A phenylalanine on a helix, flanked by acidic residues, marks this site on the tRNA threonylcarbamoyladenosine biosynthesis protein TsaE from Candidatus Cloacimonadota. A 90-residue minibinder lays five strands across it. All structures and outcomes here are computed rather than measured, and real binding may differ.

Target sequence: MTLTFELDSLEDTAAFARKLQPLLKRGDVICLSGDLGSGKTTFVQALGQALGIQEDIDSPSFVMLKEYHSGRLPLYHLDLYRIREPHELMDLGLFDIIENGVTAIEWPQIAEQLFPYQTLSLHFEYDGESRKLKVQGEEEYLVILKEYIQNKEI

Starting binder: MLIDYILKNEEVIEAFVTEKGDVFVKFKYKDYQIVLYWSAKKNYLLVEIAKNGKKVFRGEKDMTKEEFEKMTFEEFLEFLKKKGFYPLLR

Each design is made from, and compared with, the best binder so far, called the working design. All substitutions are in the binder.

## Design 1: positions 44 and 55

Following p.Tyr44Met and p.Lys55Asn, predicted affinity decreases sharply. In the working design, Tyr44 on strand 4 hydrogen-bonds to target Asp96, and Lys55 on strand 5 rests against target Tyr117. The variant cannot be placed reliably. Losing the tyrosine hydroxyl or the long lysine chain could be responsible, and neither substitution is kept.

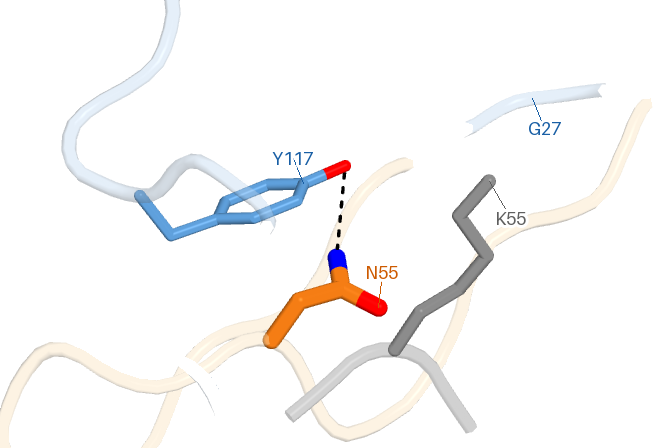
The p.Lys55Asn substitution, with the old side chain gray, the new one orange, and target Gly27 and Tyr117 blue. The close-ups each come from a single predicted structure, whose polar contacts are dashed; the discussion ignores those that don't recur across predictions.

## Design 2: position 16

For the p.Phe16Ser variant, computed binding strength shrinks greatly. The binder's Phe16, on strand 1, nestles among target Pro86, His87, Met90 and Leu114. Serine is probably too small and polar to cover this mostly nonpolar patch, and no dependable binding mode emerges. Phenylalanine stays.

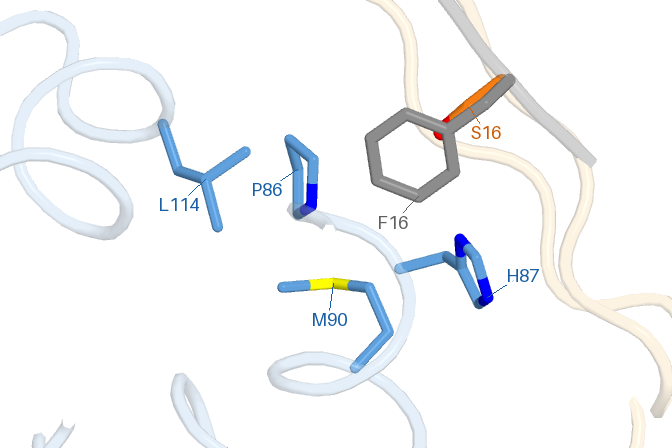
The p.Phe16Ser variant laid onto the earlier pose, with target Pro86, His87, Met90 and Leu114.

## Design 3: positions 20 and 44

Versus the working design, p.Lys20Arg with p.Tyr44Leu is predicted to bind far worse. The binder's loop residue Lys20 only grazes target Asp91, whereas its Tyr44 hydrogen-bonds to target Asp96. The variant's placement is uncertain, and it is dropped. Two large losses now involve replacing Tyr44, which suggests that its hydrogen bond matters, though neither design isolates it.

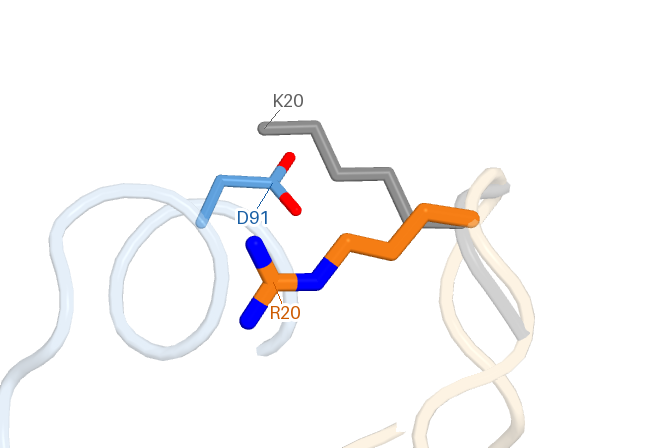
The p.Lys20Arg substitution laid onto the earlier pose, beside target Asp91.

## Design 4: position 26

In this binder, p.Lys26Asn greatly reduces predicted binding. From strand 2, Lys26 hydrogen-bonds to the backbone of target Gln113 and Phe115. Asparagine can also donate hydrogen bonds but is probably too short to reach, and no convincing complex forms. Lysine is retained.

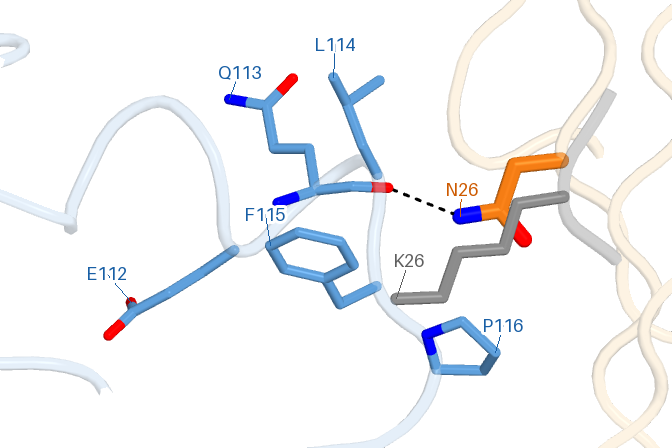
The p.Lys26Asn substitution facing target Glu112 through Pro116.

## Design 5: positions 26 and 35

Introduced together, p.Lys26His and p.Val35Ala give a modelled affinity that is severely compromised. The binder gives up the lysine that reaches the target backbone and trims Val35, which lies against target Pro116 from strand 3. The variant has no trustworthy placement, either change may contribute, and both are discarded.

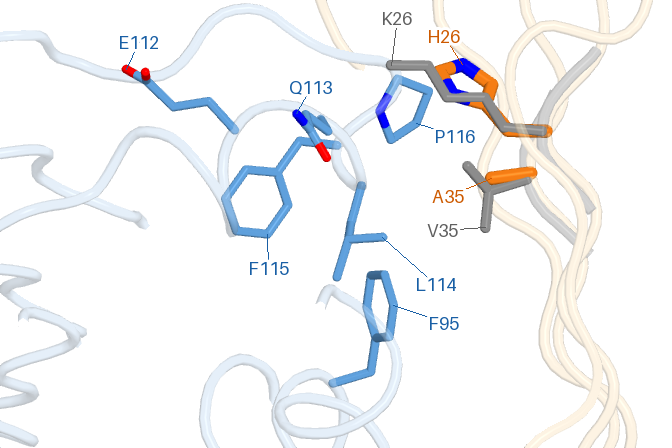
The p.Lys26His and p.Val35Ala variant laid onto the earlier pose, with target Phe95 and Glu112 through Pro116.

## Design 6: position 33

Following p.Gln33Val, predicted affinity for the target increases. Both side chains meet target Pro116 from strand 3, but valine plausibly suits the nonpolar ring better and also favors a strand conformation. Elsewhere, binder Lys20 gains a salt bridge to target Asp91, and binder Glu48 comes against target Pro116. This becomes the working design.

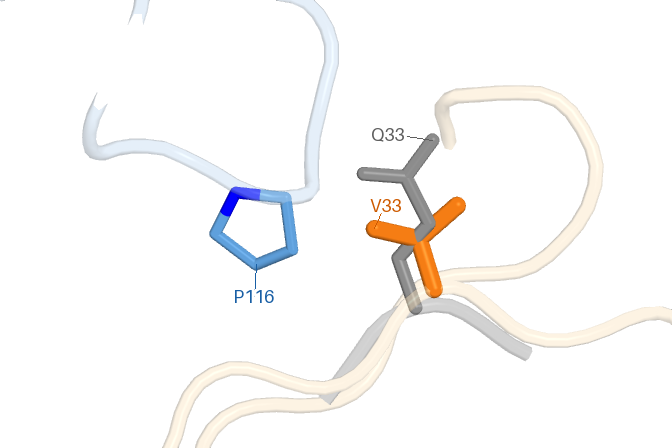
The p.Gln33Val substitution next to target Pro116.

## Design 7: positions 33 and 54

For the p.Val33Phe and p.Lys54Trp variant, expected binding strength shrinks drastically. Binder Val33 sits on target Pro116, while Lys54 on strand 5 merely brushes target Tyr117 and Glu140. The bulky rings may not fit, but without a reliable structure the cause stays open. Neither is adopted.

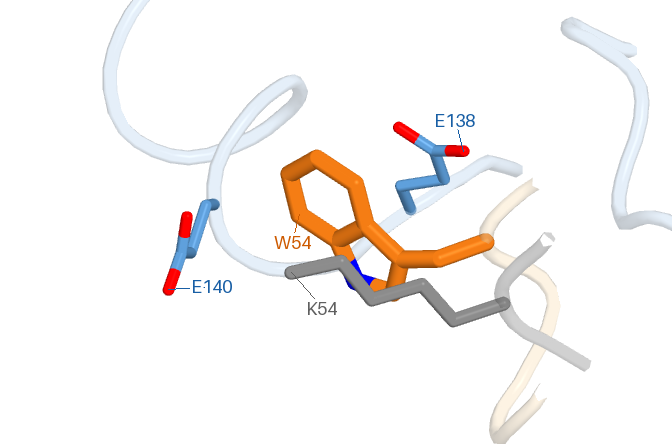
The p.Lys54Trp substitution with target Glu138 and Glu140.

## Design 8: positions 35 and 58

Versus the working design, p.Val35Leu with p.Arg58Lys is computed to bind worse. Binder Leu35 keeps target Pro116 and also reaches Phe95. On strand 5, however, Lys58 does not sustain the arginine's salt bridge and packing with target Glu99. The contacts that binder Lys20 and Glu48 gained in design 6 also disappear. Crowding or lost contacts could explain the decline, and the pair is set aside.

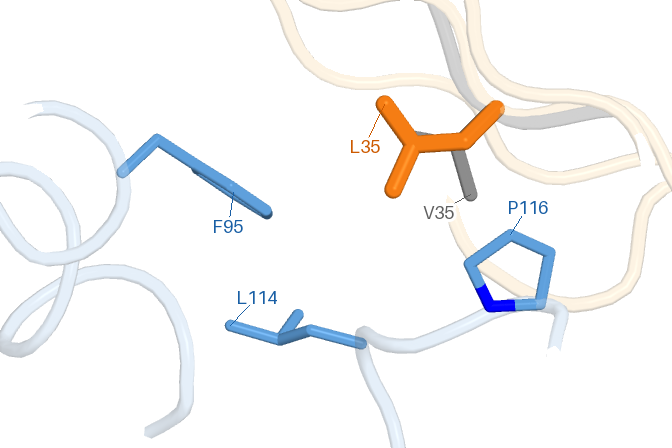
The p.Val35Leu substitution among target Phe95, Leu114 and Pro116.

## Design 9: position 16

In this binder, p.Phe16Glu steeply reduces modelled binding. A carboxylate replaces the ring that covers target Pro86, His87, Met90 and Leu114, and the binder finds no clear position. Together with the serine result, this suggests that the patch needs nonpolar bulk. Phenylalanine again stays.

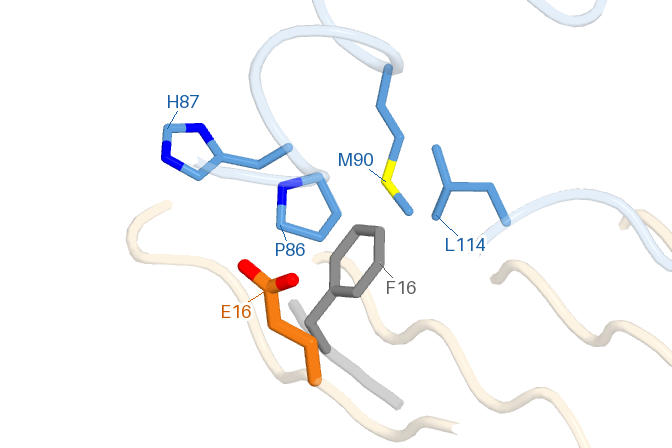
The p.Phe16Glu substitution with target Pro86, His87, Met90 and Leu114.

## Design 10: positions 14 and 60

Introduced together, p.Glu14Leu and p.Glu60Arg give a predicted affinity that is greatly improved. On strand 1, Glu14 hardly meets target Pro86 and Gln113, whereas leucine settles against Gln113. On strand 5, Glu60 holds a negative charge near target Glu99, whereas arginine forms salt bridges with both Asp96 and Glu99. Turning repulsion into attraction is a likely benefit, though neither substitution is tested alone. Binder Lys20 loses its bridge to target Asp91, but both substitutions enter the working design.

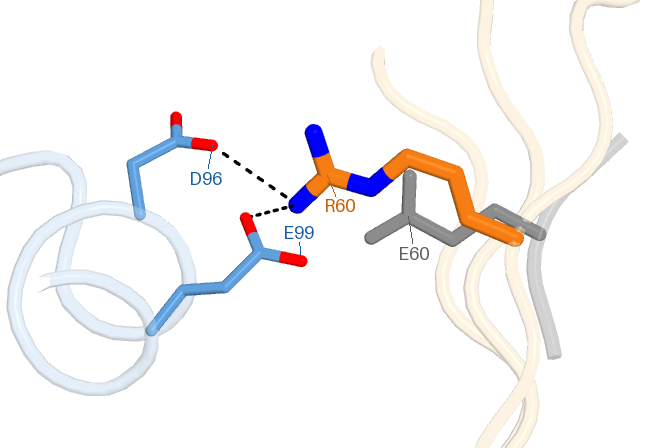
The p.Glu60Arg substitution opposite target Asp96 and Glu99.

## Design 11: positions 37 and 55

Following p.Tyr37Glu and p.Lys55His, computed affinity decreases greatly. Tyr37 on strand 3 spans target Met90 and Phe95, but glutamate touches only Met90. Binder His55 preserves the lysine's contact with target Tyr117, and binder Asp22 and Phe24 gain contact with target Met90. Trading a ring for a charge on a hydrophobic surface seems the likelier cause, though it is not isolated. Neither substitution is kept.

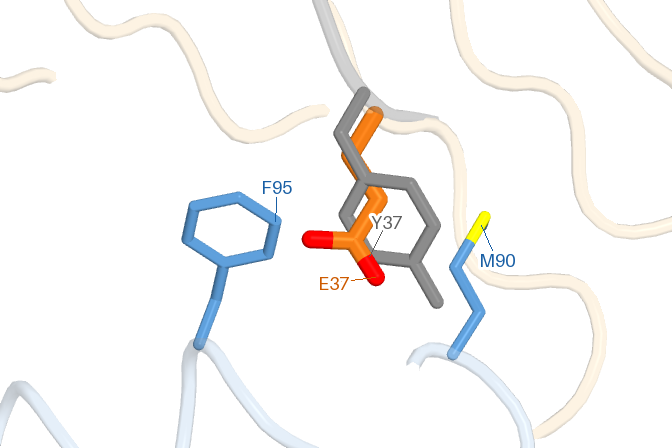
The p.Tyr37Glu substitution beside target Met90 and Phe95.

## Design 12: positions 15 and 19

For the p.Ala15Pro and p.Glu19Asp variant, predicted binding strength persists at about the same level. Binder position 15 is on strand 1 and position 19 is in a loop. Neither engages the target consistently before or after, which probably explains the tolerance. The working design is unchanged.

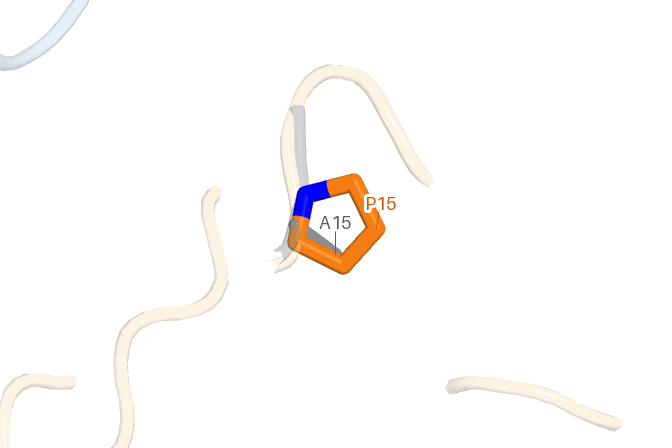
The p.Ala15Pro substitution, with no target residue near enough to draw.

## Design 13: position 37

Versus the working design, p.Tyr37Phe is expected to bind about equally well. Both rings cover target Met90 and Phe95, so the hydroxyl appears dispensable. Binder Leu14 gains contact with target Pro86, while binder Thr18 loses target His87. Tyrosine is carried forward.

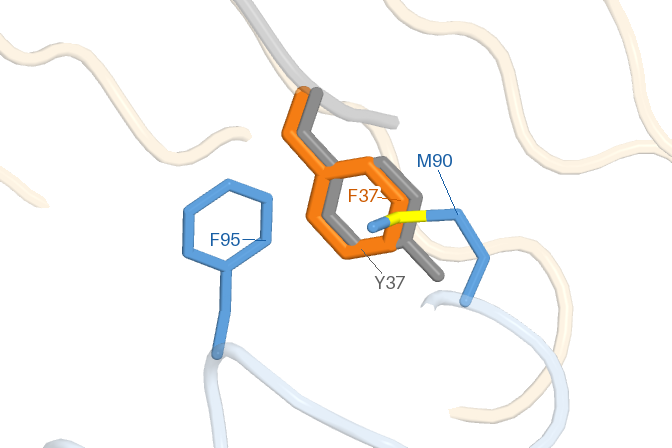
The p.Tyr37Phe substitution beside target Met90 and Phe95.

## Design 14: positions 48 and 58

In this binder, p.Glu48Met with p.Arg58Gln boosts predicted binding. On strand 4, Glu48 lies against target Pro116, while methionine reaches Phe95 and Phe115 too, plausibly a better match for this nonpolar cluster. Binder Gln58 gives up the arginine's salt bridge to target Glu99, which binder Arg60 still engages. Arg60 also gains a hydrogen bond to the target's Phe95 backbone, binder Tyr44 adds packing against target Asp96, and binder Thr18 loses target His87. The pair shares the credit and joins the working design.

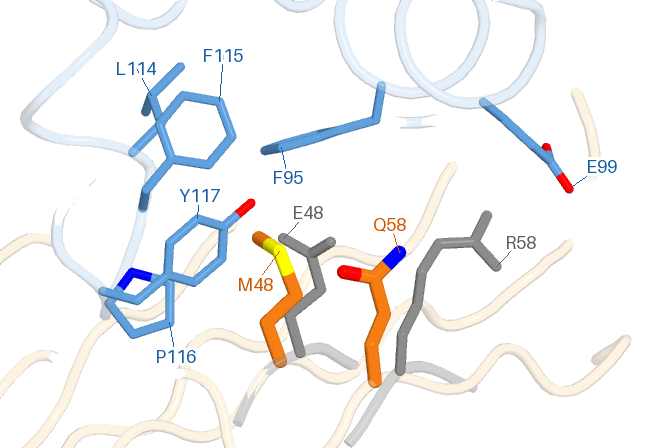
The p.Glu48Met and p.Arg58Gln substitutions with target Phe95, Glu99 and Leu114 through Tyr117.

## Design 15: positions 26 and 54

Introduced together, p.Lys26Tyr and p.Lys54Asp give a computed affinity that is compromised. Binder Tyr26 leans on target Phe115 and Pro116 but lacks the lysine's hydrogen bonds to the backbone. Binder Lys54 by now forms a salt bridge with target Glu140. Aspartate instead touches target Glu138 and hydrogen-bonds to the Glu139 backbone, bringing like charge close to both. Lost bonds and repulsion may each contribute, and the pair is dropped.

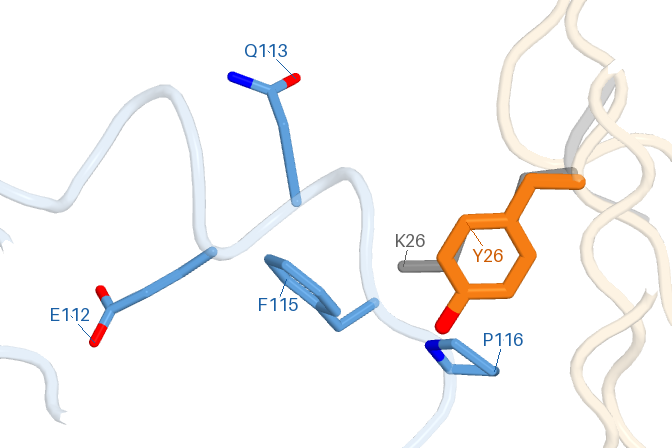
The p.Lys26Tyr substitution with target Glu112, Gln113, Phe115 and Pro116.

## Design 16: positions 35 and 60

Following p.Val35Ile and p.Arg60Glu, modelled affinity decreases. Binder Ile35 adds target Phe95 to the valine's contact with Pro116. Binder Glu60 forfeits the arginine's bonds to target Phe95, Asp96 and Glu99 and puts like charge near Glu99, while binder Tyr44 loses its packing against target Asp96. The charge reversal is the more plausible cause, consistent with design 10, but is not isolated. Neither substitution is kept.

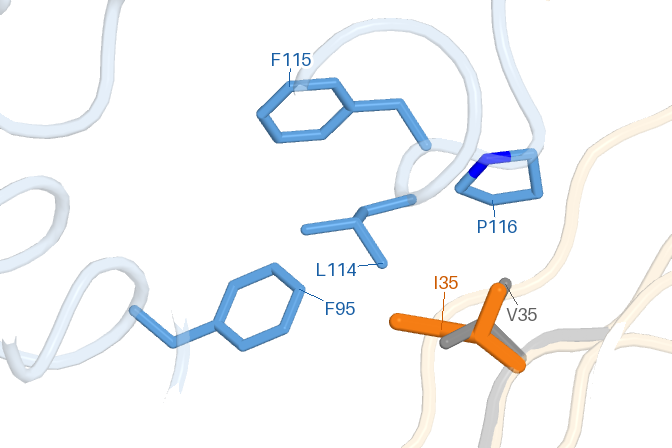
The p.Val35Ile substitution among target Phe95, Leu114, Phe115 and Pro116.

## The resulting binder and its site

Design 14 is the best overall and is predicted to bind far better than the starting binder. It carries p.Glu14Leu, p.Gln33Val, p.Glu48Met, p.Arg58Gln and p.Glu60Arg.

Final binder: MLIDYILKNEEVILAFVTEKGDVFVKFKYKDYVIVLYWSAKKNYLLVMIAKNGKKVFQGRKDMTKEEFEKMTFEEFLEFLKKKGFYPLLR

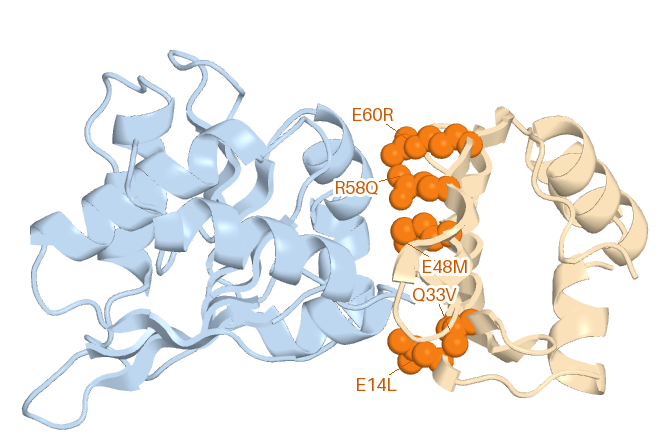
The whole final complex, with the target pale blue, the binder pale orange, and side chains that differ from the start as orange spheres.

The predictions favor a binder with a nonpolar center. It offers Phe16 to target Pro86, His87, Met90 and Leu114, tyrosine or phenylalanine at position 37 to target Met90 and Phe95, valines at 33 and 35 to target Pro116, and Met48 to target Phe95, Phe115 and Pro116.

Around that center, they favor hydrogen-bond donors and positive charge: binder Lys26 for the target backbone at Gln113 and Phe115, binder Tyr44 for target Asp96, binder Arg60 for target Asp96 and Glu99, and binder Lys54 for target Glu140. Single substitutions support the preferences at binder positions 16, 26, 33 and 37, while the rest are inferred from pairs.

The predictions argue against small polar or acidic residues at binder position 16, shorter side chains at 26, and probably the loss of the hydroxyl at 44. Acids at 37, 54 or 60 and side chains larger than valine in place of Val33 or Val35 are also best avoided, since every design that introduces one is predicted to bind worse.